Our target is a DUF551 domain-containing protein from Brucella pseudogrignonensis, or possibly one domain of it: MSSWQRMETAPLDGTEVDLWTNFGRITGCAFTHHHWLNGEPVGEMGWFDERFDGGMPPVPTHWMLPPAPPEDM

And here is the 94-residue minibinder we started from: SEILRKILENIDIVIPLIEEVINKVKTGEEEHPRILVILGGLTVAIKIDEDNNLKVYIASPDEKVVVTIPFSEVKNLSTEELKRKFIEKLIEAQ

Backbone model:
């Protein structure tokens, strides 16, 4: 059974995780740069990409590794 | 405001990003390009929306500002004209 961990232990190396946020569970998140211009990263590393392009940024409180794929895959 | 100050401190990063979005539409590479960056702790999202407006969303944990400018008003501006127009609209949105 997977368990949520507080953000203080979240991987900062680009490992894909699920985040628990004020919008609920958000999948496919990684702490990384999300934009490049002329081959160079722009800005700071962060959890959220352009999927969140019109509102207040989600506020993550917990993380977990995504569930393993079904065994018959 | 804190958002205005931080955007002005990073204006020479923000304007090229806006230009990138404008240029993708002008060259036909993308109809509705979208980018998101974090600058000075702010989330900055830049896009051309379905109504053909440049939208720049700027958010901190506790506030958000949205700048909206019709694409027709920005598509042919020089870098300096774009910078002045964006700053003017950002101040208005405060």
């Amino acid at each position: 059974m997977s368990s949520w961990q507080r953000m203080e232990t979240a991987p900062l190396d680009g490992t894909e995780v699920d985040l628990w946020t004020n919008f609920g569970r958000i999948t496919g998140c990684a702490f990384t740069h999300h934009h490049w211009l002329n081959g160079e990263p722009v800005g700071e590393m962060g959890w959220f990409d352009e999927r969140f392009d019109g509102g207040m940024p989600p506020v993550p409180t917990h993380w977990m590794l995504p569930p393993a794929p079904p065994e018959d895959m | 405001s804190e958002i205005l100050r931080k955007i002005l401190e990073n204006i020479d990063i923000v304007i090229p990003l806006i230009e990138e979005v404008i240029n993708k539409v002008k060259t036909g590479e993308e109809e509705h390009p979208r980018i998101l960056v974090i600058l000075g702790g702010l989330t900055v999202a830049i896009k051309i929306d379905e109504d053909n407006n440049l939208k720049v969303y700027i958010a901190s944990p506790d506030e958000k500002v949205v700048v909206t400018i019709p694409f027709s008003e920005v598509k042919n501006l020089s870098t300096e004209e774009l910078k002045r127009k964006f700053i003017e609209k950002l101040i208005e949105a405060q």

Every structure and outcome here was computed, so take them as plausible guesses rather than measurements.

The site was mostly target loops. The binder's first strand lay across it, with I38 and the nearby G40 making backbone hydrogen bonds to target E44. On one side, binder L17, E20, I35 and V37 met target H35, L37 and V42. On the other, binder R34 and K47 formed salt bridges with target D53, while the remaining strands covered the target loop from D53 to P57. Each trial was compared with the best design so far, which I'll call the baseline.

The first trial changed the binder's R to E at position 34 and I to R at position 38. Predicted binding strength was far lower than the baseline's. No reliable pose emerged, so we can only reason from the old contacts. A negative charge replaced a partner of target D53, and a long, charged side chain replaced the isoleucine resting on target E44. Either could have hurt.

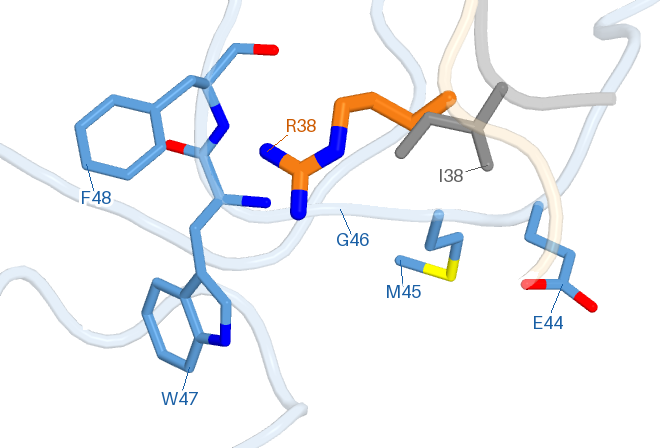
I to R at position 38 near target E44 to F48, with the old side chain gray, the new one orange and target residues blue. In every panel, a dashed line is a polar contact in that particular model; the description keeps to bonds found in a majority of the models.

Trial 2 changed K to R at position 47 and D to E at position 62. This variant kept about the same predicted affinity. Arginine preserved the second strand's salt bridge to target D53, and the longer acid in the binder's loop only grazed target M56.

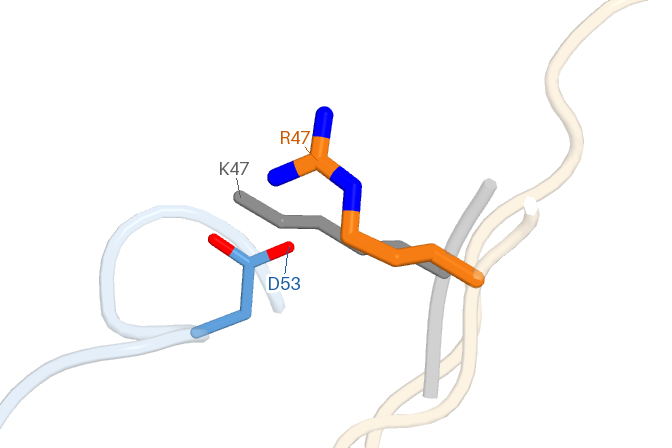
K to R at position 47, beside target D53.

Trial 3 changed E to D at position 20 and Y to W at position 57. Honestly, in the prediction this looked like a step backward. The shorter acid in the first helix still reached target L37 but lost its hydrogen bond to target H35. The larger ring on the third strand left target D53 and spread along G54 to P57, while binder K64 lost contact with target G55. We can't separate those effects.

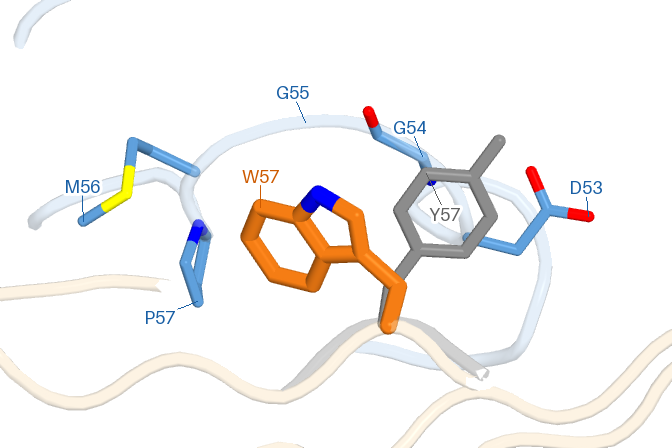
Y to W at position 57, with target D53 to P57.

Trial 4 changed R to K at position 34 and Y to F at position 57. We'd expect binding on par with the baseline's. Lysine stayed against target E50 but gave up the bridge to D53, and phenylalanine covered target D53 and G54 as tyrosine had. Apparently neither that bridge nor the tyrosine hydroxyl was essential here.

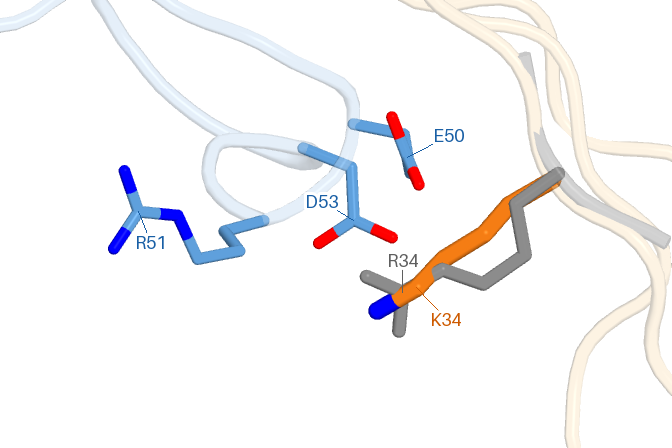
R to K at position 34, with target E50, R51 and D53.

Trial 5 changed K to R at position 47 and Y to L at position 57. Modelled binding strength fell far below the baseline's, with no dependable pose. Since the arginine had been tolerated in trial 2, the loss of a flat ring over target D53 and G54 may have mattered, though leucine was never tried alone.

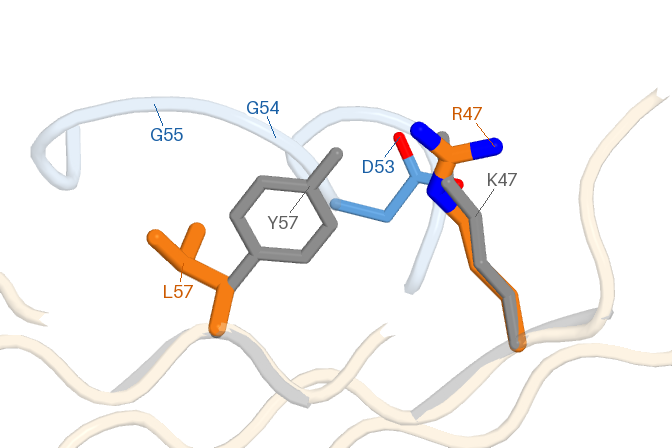
Y to L at position 57 and K to R at position 47, overlaid on the baseline pose near target D53 to G55.

Trial 6 changed E to Q at position 63. The binder's computed affinity roughly held. Charged or neutral, this fourth-strand residue only brushed target M56.

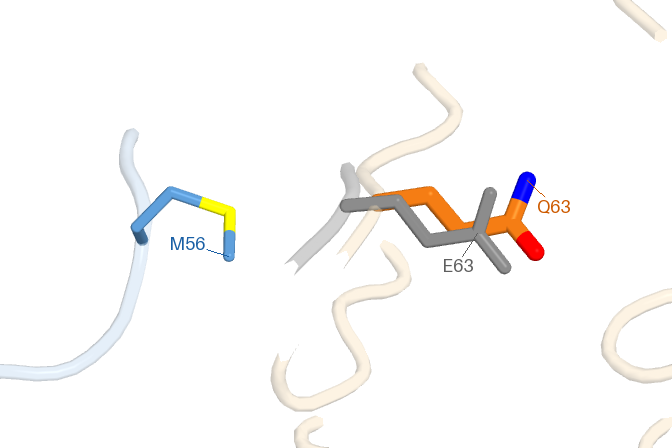
E to Q at position 63, near target M56.

Trial 7 changed L to K at position 39 and K to V at position 64. This looked like a large step backward in predicted binding, and the binder could not be placed with confidence. Binder L39 had only skimmed target G43 and E44, while K64 had lain against target G55 and M56. Perhaps a new charge disturbed the first strand, or valine lacked lysine's reach.

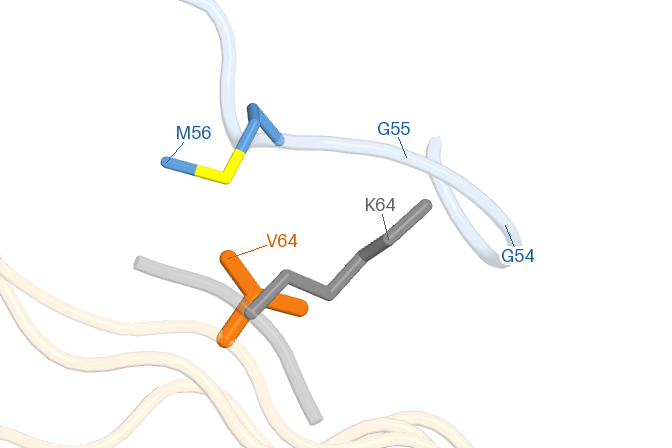
K to V at position 64, overlaid on the baseline pose near target G54 to M56.

Trial 8 changed V to I at position 37 and K to H at position 47. We'd expect much weaker binding than the baseline's. There was no trustworthy pose to inspect. Isoleucine may have crowded target H35 and V42, where valine had fitted, and histidine, shorter and mostly uncharged, would be a poor substitute in the salt bridge to target D53.

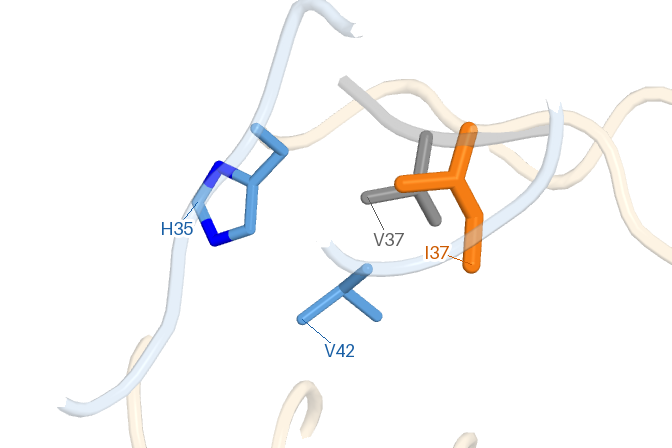
V to I at position 37, with target H35 and V42.

Trial 9 changed P to Q at position 16 and L to G at position 36. Predicted binding strength seemed level with the baseline. Glutamine settled against target L37, which proline had hardly reached. Glycine kept only faint contact with target D49 and E50, where leucine had packed. Elsewhere, binder T43 gained target D49, while binder R34 and A45 lost packing against target E50 and D53, respectively. The gains and losses may have cancelled.

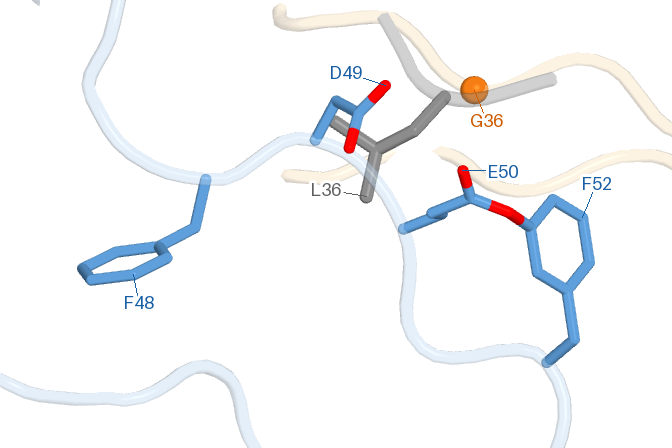
L to G at position 36, with target F48, D49, E50 and F52.

Trial 10 changed D to R at position 62. The variant kept roughly its modelled affinity. This loop position went from no lasting contact to a glancing one with target M56, so the reversed charge presumably had little to act on.

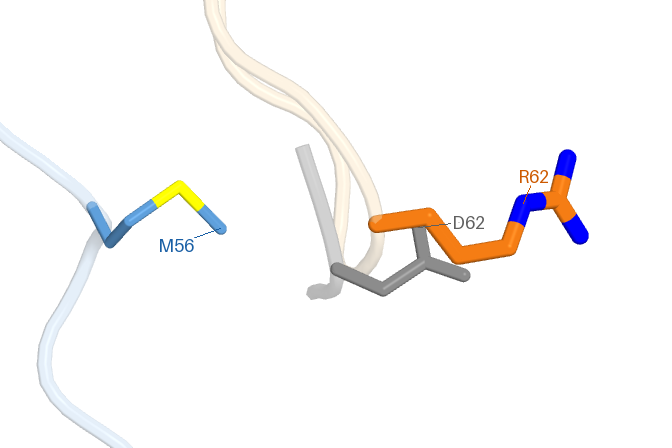
D to R at position 62, near target M56.

Trial 11 changed R to E at position 34 and I to K at position 38. Frankly, the prediction looked like a major setback, with no convincing pose. As in trial 1, an acid near target E50 and D53 may have been repelled, or a flexible, charged residue may have replaced isoleucine poorly against target E44.

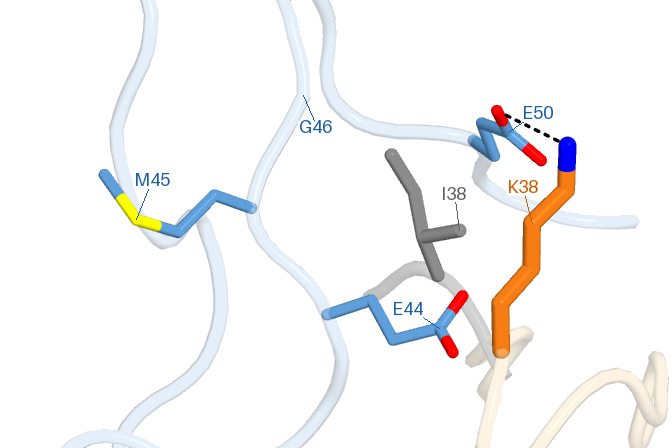
I to K at position 38, with target E44, M45, G46 and E50.

Trial 12 changed E to R at position 20 and L to P at position 39. We'd expect binding far weaker than the baseline's, and the pose was uncertain. Arginine replaced the acid that had hydrogen-bonded to target H35. Proline, which restricts the backbone, landed between the two binder residues bonded to target E44 and might have distorted that stretch.

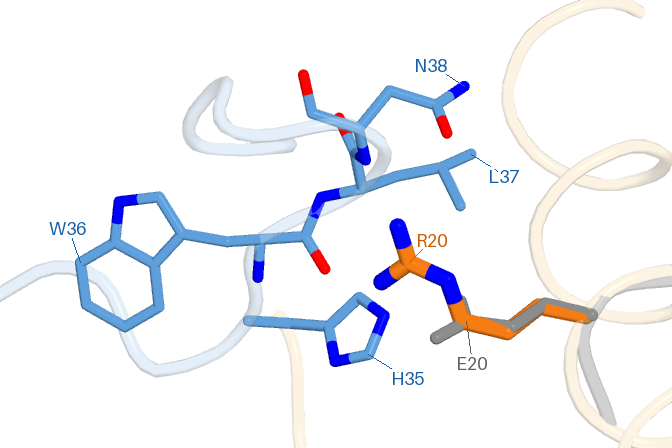
E to R at position 20, overlaid on the baseline pose near target H35 to N38.

Trial 13 changed N to R at position 10 and E to R at position 63. Computed binding strength was higher than the baseline's. The contacts don't explain it: position 10, in the first helix, made no stable contact before or after, and position 63 still only brushed target M56. Added positive charge may have suited this acidic target, although it hadn't helped at position 62. Both changes entered the baseline.

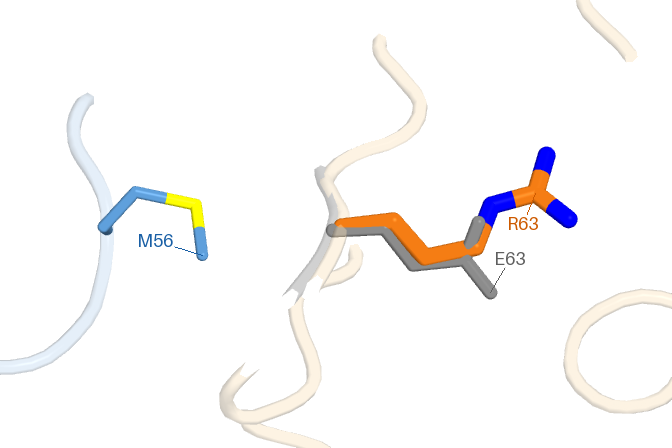
E to R at position 63, near target M56.

Trial 14 changed L to M at position 17 and A to V at position 59. The variant lost a great deal of predicted affinity. Methionine kept target V42 and added H35, while position 59 shifted from target P57 to M56. Binder R34 gained a hydrogen bond, but binder L36, V37 and A45 lost their packing against target E50, H35 and D53, respectively. The new side chains may have nudged the sheet out of place.

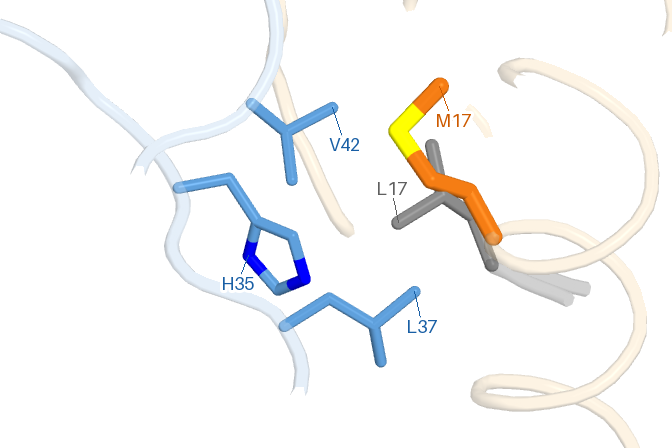
L to M at position 17, with target H35, L37 and V42.

Trial 15 changed R to T at position 34 and G to Y at position 41. In the prediction this looked like a big step backward, and no clear pose formed. Threonine could not replace arginine's salt bridge to target D53. Binder G41 had made a backbone hydrogen bond to target E44 in this baseline, and its loop may have needed glycine's flexibility.

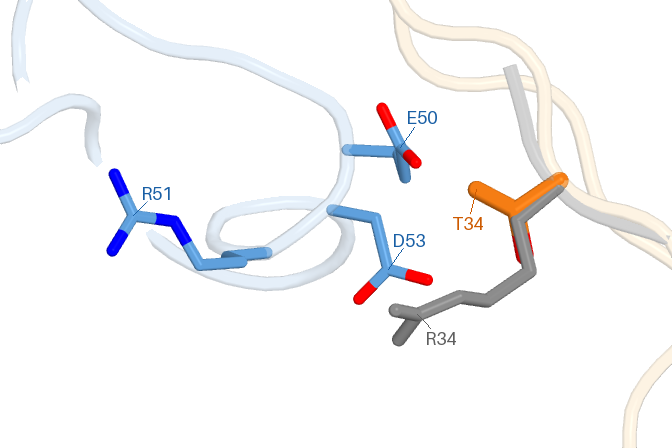
R to T at position 34, overlaid on the baseline pose near target E50, R51 and D53.

Trial 16 changed T to H at position 43. We'd expect stronger binding than the baseline's. Threonine, on the second strand, had touched target P57; histidine kept that contact and reached target F48, while binder I38 gained target G46. A ring plausibly fitted better against those two target rings, outweighing some lost packing at binder R34, Y57 and A59. The histidine was carried forward.

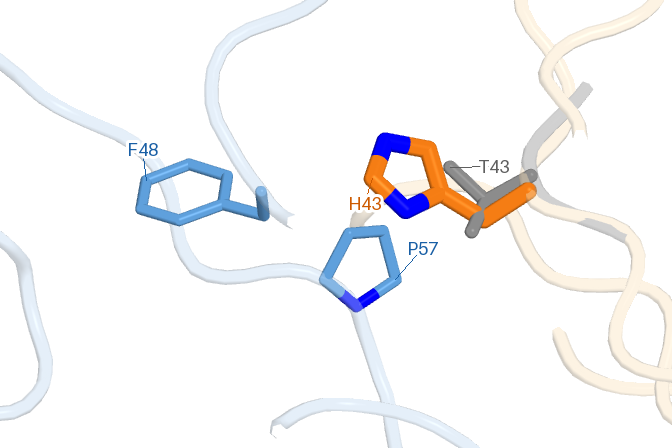
T to H at position 43, with target F48 and P57.

Trial 17 changed L to P at position 36 and A to M at position 45. The binder gained predicted affinity. Position 36 moved from target D49 and E50 to H34. Where alanine had met only target D53, methionine stretched along F52, D53 and G54. Binder R34 added a hydrogen bond to the backbone of target F52, and binder I38 reached target H34, though binder E20, V37 and K64 gave up some contact. The nonpolar surfaces may have matched better, but neither change can take the credit alone. Both joined the baseline.

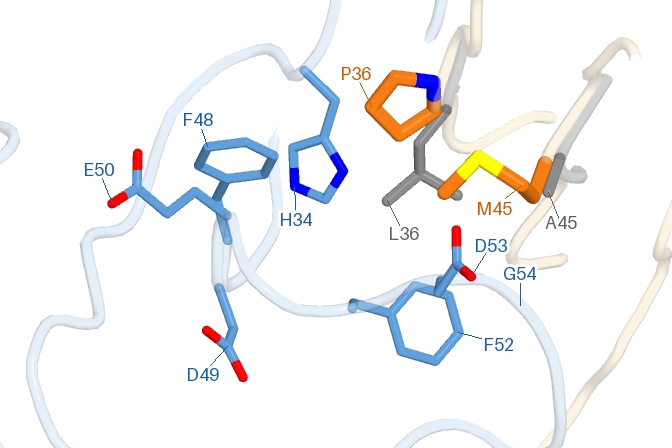
L to P at position 36 and A to M at position 45, with target H34, F48 to E50 and F52 to G54.

Trial 18 changed P to M at position 16 and I to H at position 35. Honestly, predicted binding looked far worse. Methionine packed against target L37 and V42, improving on proline's faint contact. But position 35 left target H35 and hydrogen-bonded to the backbone of target D49, while binder R34 lost its hold on target F52 and D53. That suggests the first strand shifted unfavorably despite the new contacts. Neither change was kept.

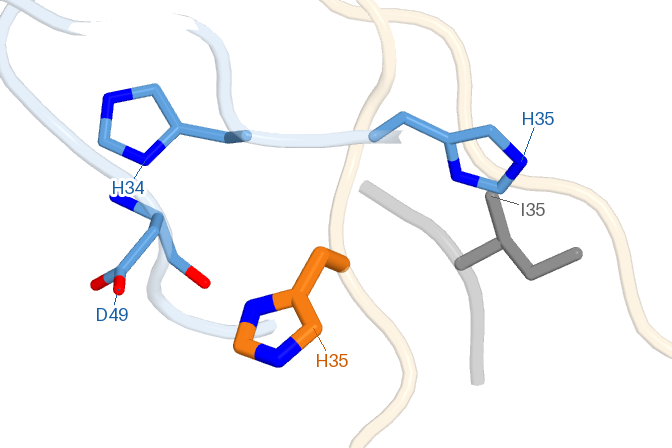
I to H at binder position 35, with target H34, H35 and D49.

So the best design came from trial 17, with a confidently modelled interface and predicted binding far better than at the start. It carried N to R at position 10, L to P at position 36, T to H at position 43, A to M at position 45 and E to R at position 63: SEILRKILERIDIVIPLIEEVINKVKTGEEEHPRIPVILGGLHVMIKIDEDNNLKVYIASPDRKVVVTIPFSEVKNLSTEELKRKFIEKLIEAQ

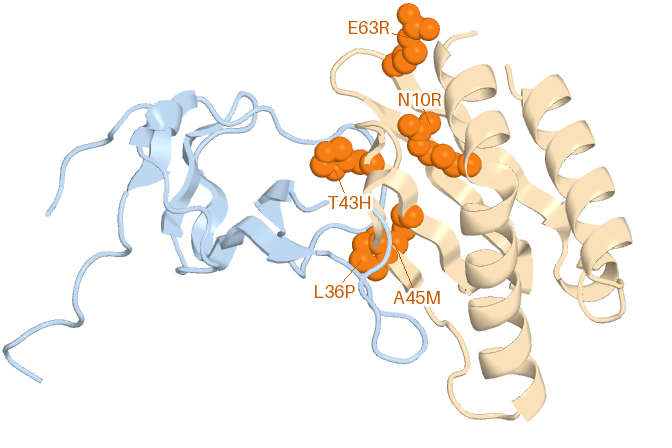
The whole final complex, with the target pale blue, the binder pale orange and the changed side chains as orange spheres.

What does this target want from a binder? The predictions favor a first strand and loop whose backbone, at I38, G40 and G41, hydrogen-bonds to target E44. Beside it, they favor nonpolar side chains at binder positions 17 and 35 to 37 against target H34, H35 and V42, with binder E20 reaching target H35. Around target D53, they favor long, positive side chains at binder positions 34 and 47, and tyrosine or phenylalanine at 57. The clearest single gain was histidine at 43, near target P57. Proline at 36 with methionine at 45 helped as a pair, as did the arginines at 10 and 63.

The warnings all come from paired changes, so hold them loosely. The predictions disfavored binders with an acid at 34 alongside a positive charge at 38, lysine or proline at 39, tyrosine at 41, histidine at 35 or 47, leucine or tryptophan at 57, or methionine at 17 alongside valine at 59.